# Mutating a helical minibinder against an Abyssicoccus albus phosphoesterase

The starting design was a 76-residue minibinder that rested three helices against a phosphoesterase from Abyssicoccus albus. Helix 1 supplied charged and hydrophobic contacts, helix 2 lay against the end of a target helix, and helix 3 covered a neighbouring, partly hydrophobic patch.

Target sequence: MVDKIIVVSDNHGEQGILQQIRNRHRDGSKFIHLGDSEFAHDDKELEGYLTVTGNVDHDASFAKDEVLTIENLTIYFSHGHLHHIGQSRYELAIDARAHNAQIALYGHSHVRKFEEIDGVFVINPGSITQSRGEDPESYLVIECDGEQLQLKWMTRDGNVMSKEEISIRC

Starting binder: QRTEEEQRALRKIRKIFKRIKERFRERMERRRRNGEDEEDEEEERYRFRRNMRKFEERAERDPIAFLRYLERLLRR

A model of the two together, with the target as the first chain:
């Protein structure tokens, strides 16, 4: 019974923010960290987060990518640096399709983004600490209402910045 | 018989597929070290291999069209 999937990325060693978000969304949530945490894999800051490695992480214990399946929803995620997302997102989208994922999550660029590529929704939550676009720092909340996914990009304080709705049976 | 342009397209596509397969292998190896369920792993391997085979067949049939297809999807 997972009500929400919380996606955070690129905190670059900032203490406390991951715990704050975890406490805000405690019950019924699954937590994903897309990398560049700059913590060891067993650091309490990452407790509760399914975490992948970013390009500045040094702990070899982190996975490079992951797949999460909840009922009919399959999510592929990686930091993106190994998929060369600075050039394009097509390698990431193909990798997600190879896993039957409807959603591919990535970070690395610090720019929140929402795209549909070859039937995969390719989504960046932005950086929680160091946004590079015109948007403020952000993270992503994914909620299933049965037939649709609600995507909400949140400010650091938990206010909704932007919304998207996707028709995915979940 | 392939043109030079087709051969260049295939080389680019094959590098992408190689990286994708390598990441999959590494993830499966990591899960095995961590004691993951082998039944779930076998089904995942089958689906991944089938999907990759389909991509490989499309790319071999017309590599220029396949590379163009990838590039067009990203310009939206």

All structures and binding effects here came from computation, not experiment. Each step tested a mutation on the best design so far, called the reference.

## 1. R27Q

The R27Q variant, built from the starting design, was predicted to be a far weaker binder. In helix 1, R27 had formed a salt bridge with target D65 and a hydrogen bond with target H99, packing against both. Glutamine is shorter and uncharged, so losing the salt bridge was a plausible cause, although the variant could not be placed reliably on the target.

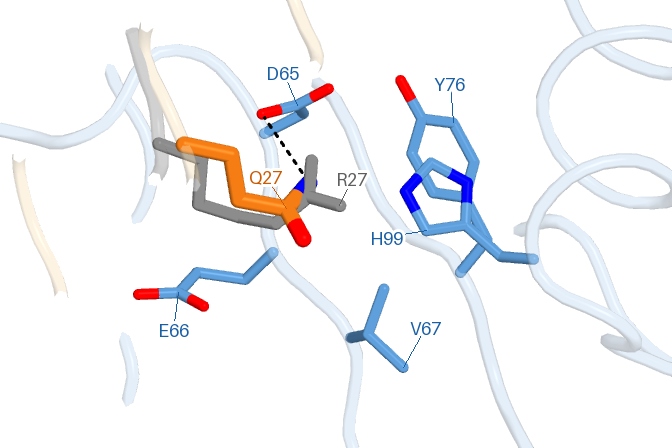
Binder mutation R27Q, with the old side chain in gray, the new one in orange, and target D65, E66, V67, Y76 and H99 in blue. The close-ups each come from a single predicted structure, whose polar contacts are dashed; the text counts only contacts that most of the models share.

## 2. I20Y

With I20Y, the modelled interface came out far worse than the reference's. I20, on helix 1, had nestled against target I94 and D95. No trustworthy bound arrangement emerged for the tyrosine variant, so I can only infer that its large ring did not fit there.

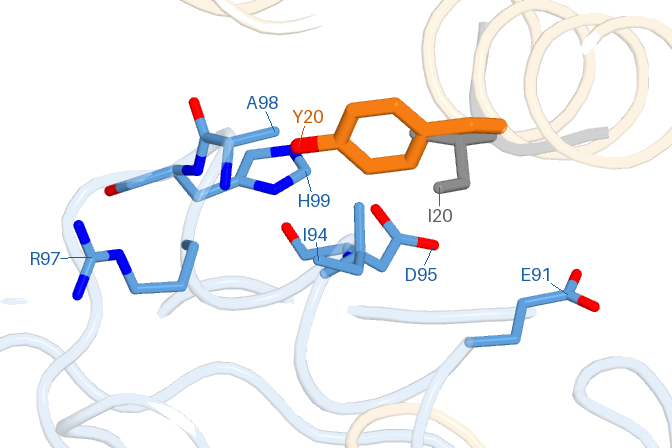
Binder mutation I20Y, overlaid on the earlier design's pose, near target E91, I94, D95 and A98.

## 3. M52Y

In short, the prediction for M52Y was much worse. M52, on helix 2, had leaned on target A98. A flexible methionine can adapt to a close approach against alanine, where a rigid ring may hold the helices apart. That remained a guess, since this variant's placement was also uncertain.

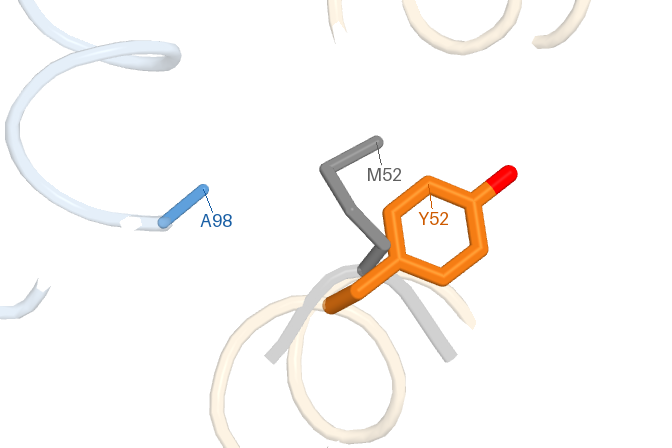
Binder mutation M52Y beside target A98.

## 4. R27K

Giving the binder R27K was predicted to impair its engagement with the target. Lysine kept the salt bridge to target D65 and the hydrogen bond to target H99, but no longer packed against that histidine. Taken with the larger loss for glutamine, this suggested that positive charge did part of the job and arginine's flat guanidinium group added useful packing.

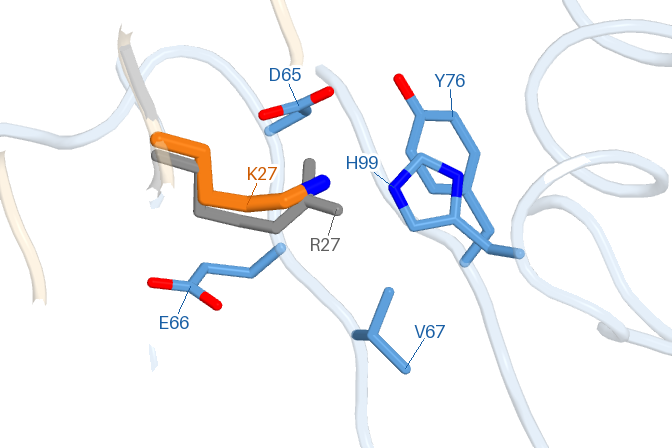
Binder mutation R27K among target D65, E66, V67, Y76 and H99.

## 5. F24Q

Made from the starting design, the F24Q variant was computed to be the weaker binder. F24, on helix 1, had rested against target H99. Glutamine hydrogen-bonded to it instead, while binder R27 picked up contact with target V67. The new bond probably did not repay the lost aromatic packing, because an amide must give up bonds to water to make it.

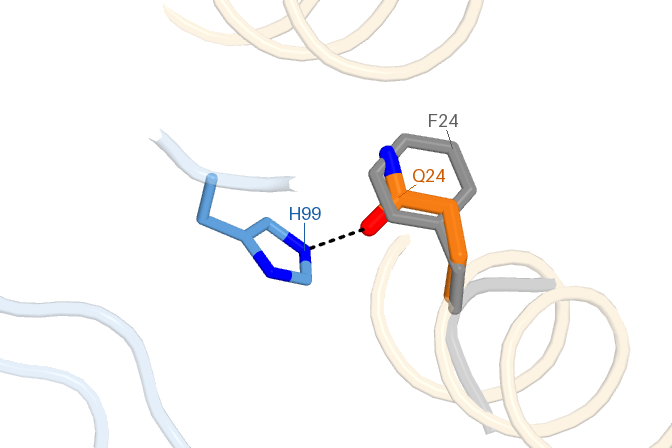
Binder mutation F24Q next to target H99.

## 6. I16M

The predicted interface for I16M was better than that of the reference. Isoleucine at this helix 1 position had touched target Y90 and E91. Methionine kept both and also reached target I94, so its longer, unbranched chain seemed to cover the hydrophobic patch more fully. I16M was carried forward as the new reference.

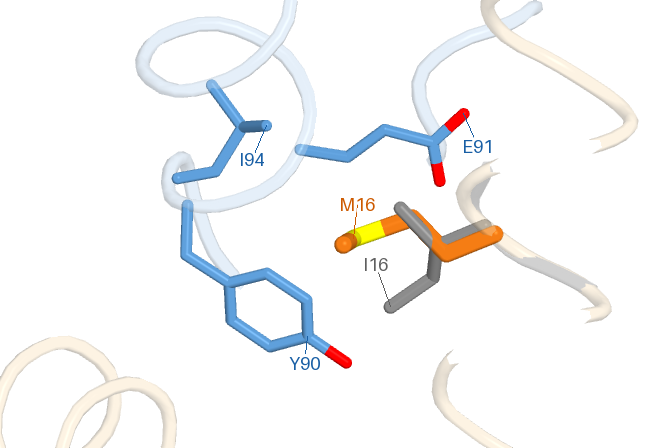
Binder mutation I16M with target Y90, E91 and I94.

## 7. N51H

The computed verdict on N51H was far worse. From helix 2, N51 had hydrogen-bonded to the backbone of target R97 and A98, and also to target N100. Histidine retained only the packing against A98, and binder R27 lost contact with target E66. Backbone groups have little freedom to adjust, so the ring probably could not reproduce the geometry of asparagine's small amide.

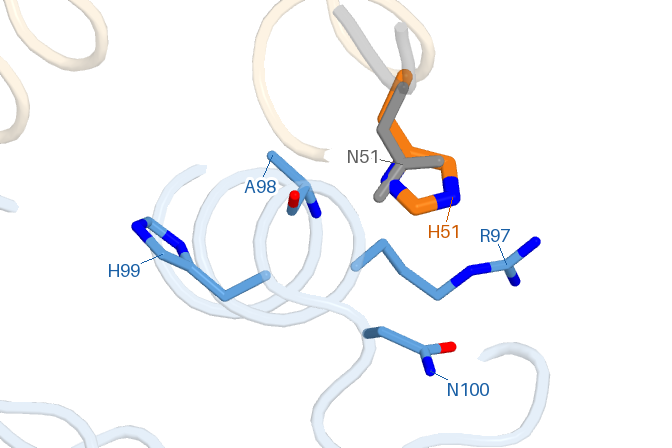
Binder mutation N51H facing target R97, A98, H99 and N100.

## 8. R19Y

With R19Y in place, the binder's hold on the target was expected to weaken sharply. R19, on helix 1, had lain against target H84 and formed a salt bridge with target E91, whereas tyrosine only grazed E91. Binder E26 gained packing with target K64, and binder Y69 lost it with target D118. A neutral ring was presumably a poor substitute for a cation beside the glutamate.

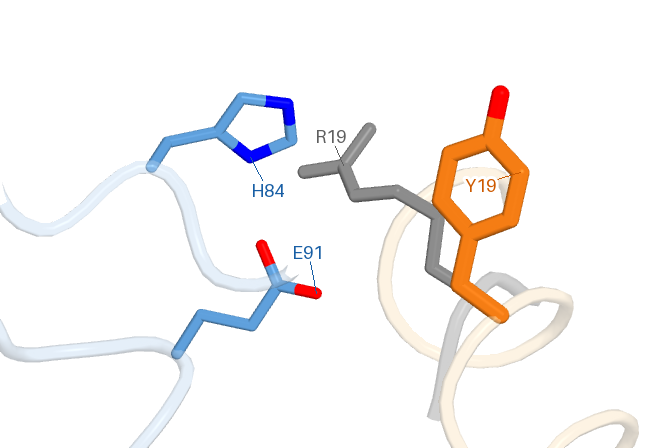
Binder mutation R19Y near target H84 and E91.

## 9. N51E

The N51E variant was modelled as a weaker binder than the reference. Glutamate packed against target A98 and N100 but made none of asparagine's hydrogen bonds, and binder Y69 slipped off target I94. A carboxylate cannot donate to backbone carbonyls. Both replacements for N51 lost the same bonds, which pointed to those bonds as the position's main contribution.

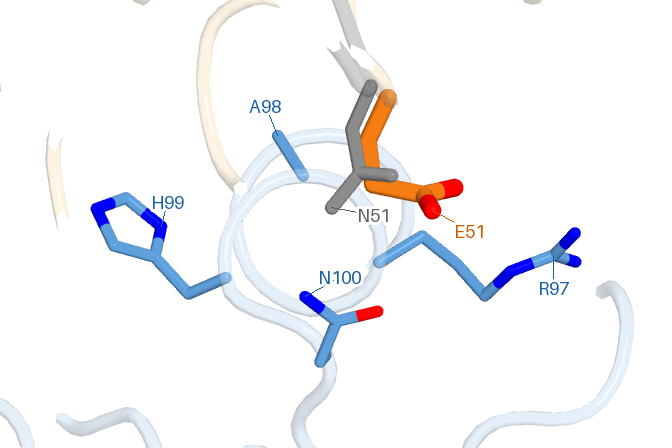
Binder mutation N51E alongside target R97, A98, H99 and N100.

## 10. L73I

For L73I, the computed interface improved on the reference's. In that reference, L73 on helix 3 had contacted target Y90 and I117, while isoleucine contacted target I117 and D118. Binder L74 shifted too, leaving target S88 for R89 and I117. Moving the side chain's branch point may have seated this end of the helix better, though the contacts gave no clear reason. The reference now carried I16M and L73I.

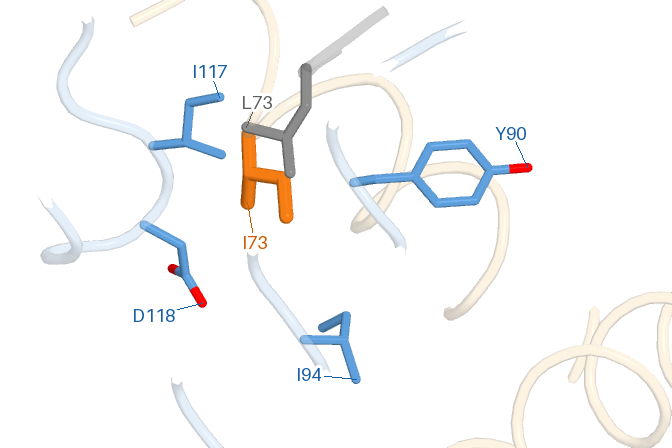
Binder mutation L73I with target Y90, I94, I117 and D118.

## 11. R19N

If I had to give the prediction for R19N in a word, it would be worse. Asparagine merely brushed target H84 and E91, giving up arginine's packing and salt bridge. Binder E26 again gained packing with target K64, while binder L74 lost target I117. With both a large and a small neutral residue falling short, the position appeared to need reach combined with positive charge.

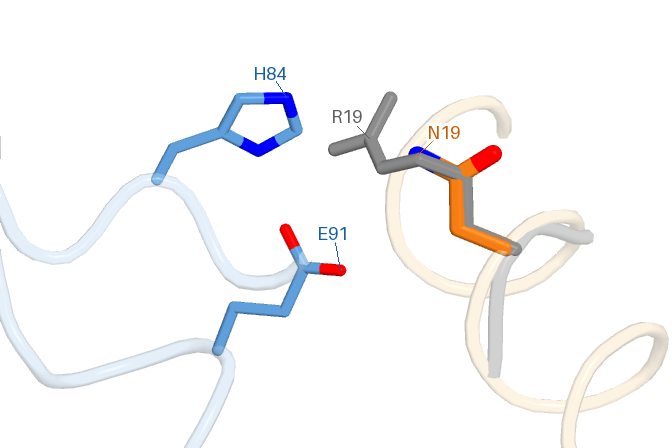
Binder mutation R19N beside target H84 and E91.

## 12. M16K

Introducing M16K was predicted to impair binding severely. Lysine made a salt bridge with target E91 but abandoned methionine's packing on target Y90, E91 and I94.

The changes spread along helix 1, where binder R19 lost packing with target H84, binder I20 lost target E91, and binder R23 lost its hydrogen bond to the backbone of target L82. On helix 3, binder Y69 gained target Y90, and the backbones of binder L70 and R72 bonded to target S88. Since E91 already had arginine partners, another cation probably offered little in exchange for the hydrophobic cover.

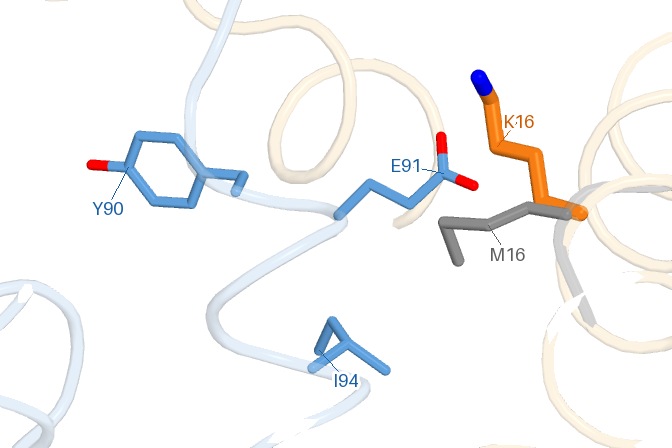
Binder mutation M16K against target Y90, E91 and I94.

## 13. F24Q on the updated reference

Rebuilt on the reference carrying I16M and L73I, the F24Q variant was predicted to be a far weaker binder. Once more, packing on target H99 gave way to a hydrogen bond. This time binder Y69 lost target I94, and binder L74 gained target S88. The repeat strengthened the case for the aromatic ring, without clearly explaining why the penalty was larger.

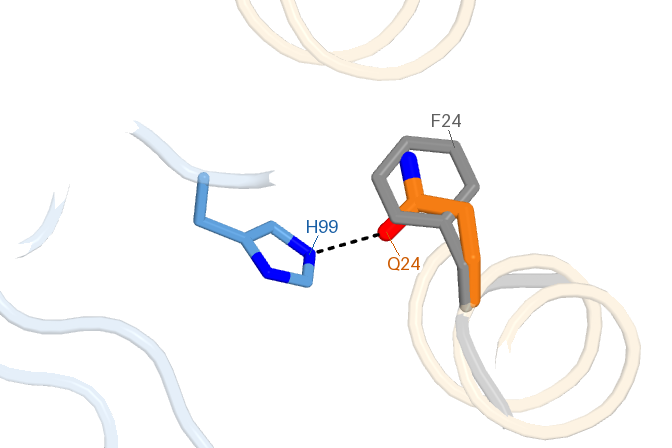
Binder mutation F24Q in the updated reference, beside target H99.

## 14. I20P

The modelled interface with I20P fell far below the reference's. I20 had packed against target E91, I94 and D95, and proline kept only D95. Binder F17 reached target I94, but binder M16 lost target E91, and binder R19 lost both its salt bridge to E91 and its contact with target H84. Proline lacks the backbone NH that a helix relies on, so it probably distorted helix 1 as well as removing packing.

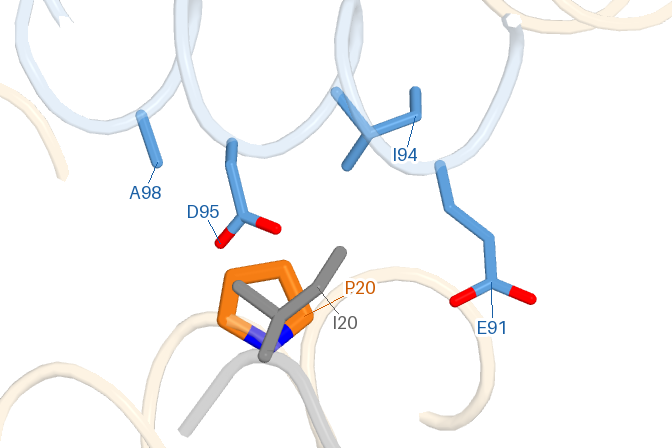
Binder mutation I20P near target E91, I94, D95 and A98.

## 15. L74G

Summed up in a word, the prediction for L74G was better. Near the end of helix 3, L74 had packed against target R89, Y90 and I117, while glycine only skimmed target S88 and Y90. The contacts did not explain the gain. Removing the side chain may have relieved crowding, but that was speculation. L74G was kept.

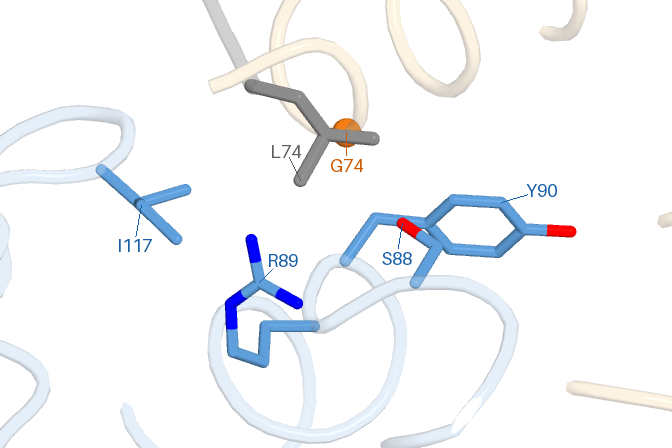
Binder mutation L74G with target S88, R89, Y90 and I117.

## The resulting design and what the target wants

The best design combined I16M, L73I and L74G, and was predicted to bind far better than the start, with a confidently modelled interface.

Final binder: QRTEEEQRALRKIRKMFKRIKERFRERMERRRRNGEDEEDEEEERYRFRRNMRKFEERAERDPIAFLRYLERIGRR

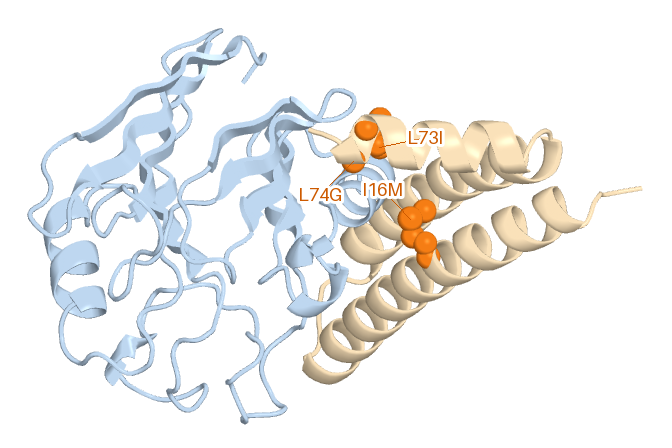
The whole final complex, with the target in pale blue, the binder in pale orange, and the changes I16M, L73I and L74G as orange spheres.

The predictions favored hydrophobic cover over target Y90, I94 and I117, with methionine at binder position 16 and isoleucine at 20 and 73. Binder F55, Y69 and L70 added to that cover but were never varied. Around target A98 and H99, the preferred binder residues were a flexible M52, an aromatic F24, and N51 with its amide bonded to the target's backbone.

For the target's acidic residues, the predictions favored long cations, with binder R19 facing target E91 and binder R27 facing target D65. Other salt bridges went untested: binder R23 to target E91 and D95, binder R30 and R31 to target E66, and binder E26 to target K64.

On the binder, they argued against tyrosine at 20 or 52, proline at 20, lysine at 16, neutral residues at 19 or 27, and giving up the hydrogen bonds at 51. A new polar bond did not make up for lost packing at 16 or 24. More contact was not always preferred either, since glycine was favored over leucine at 74.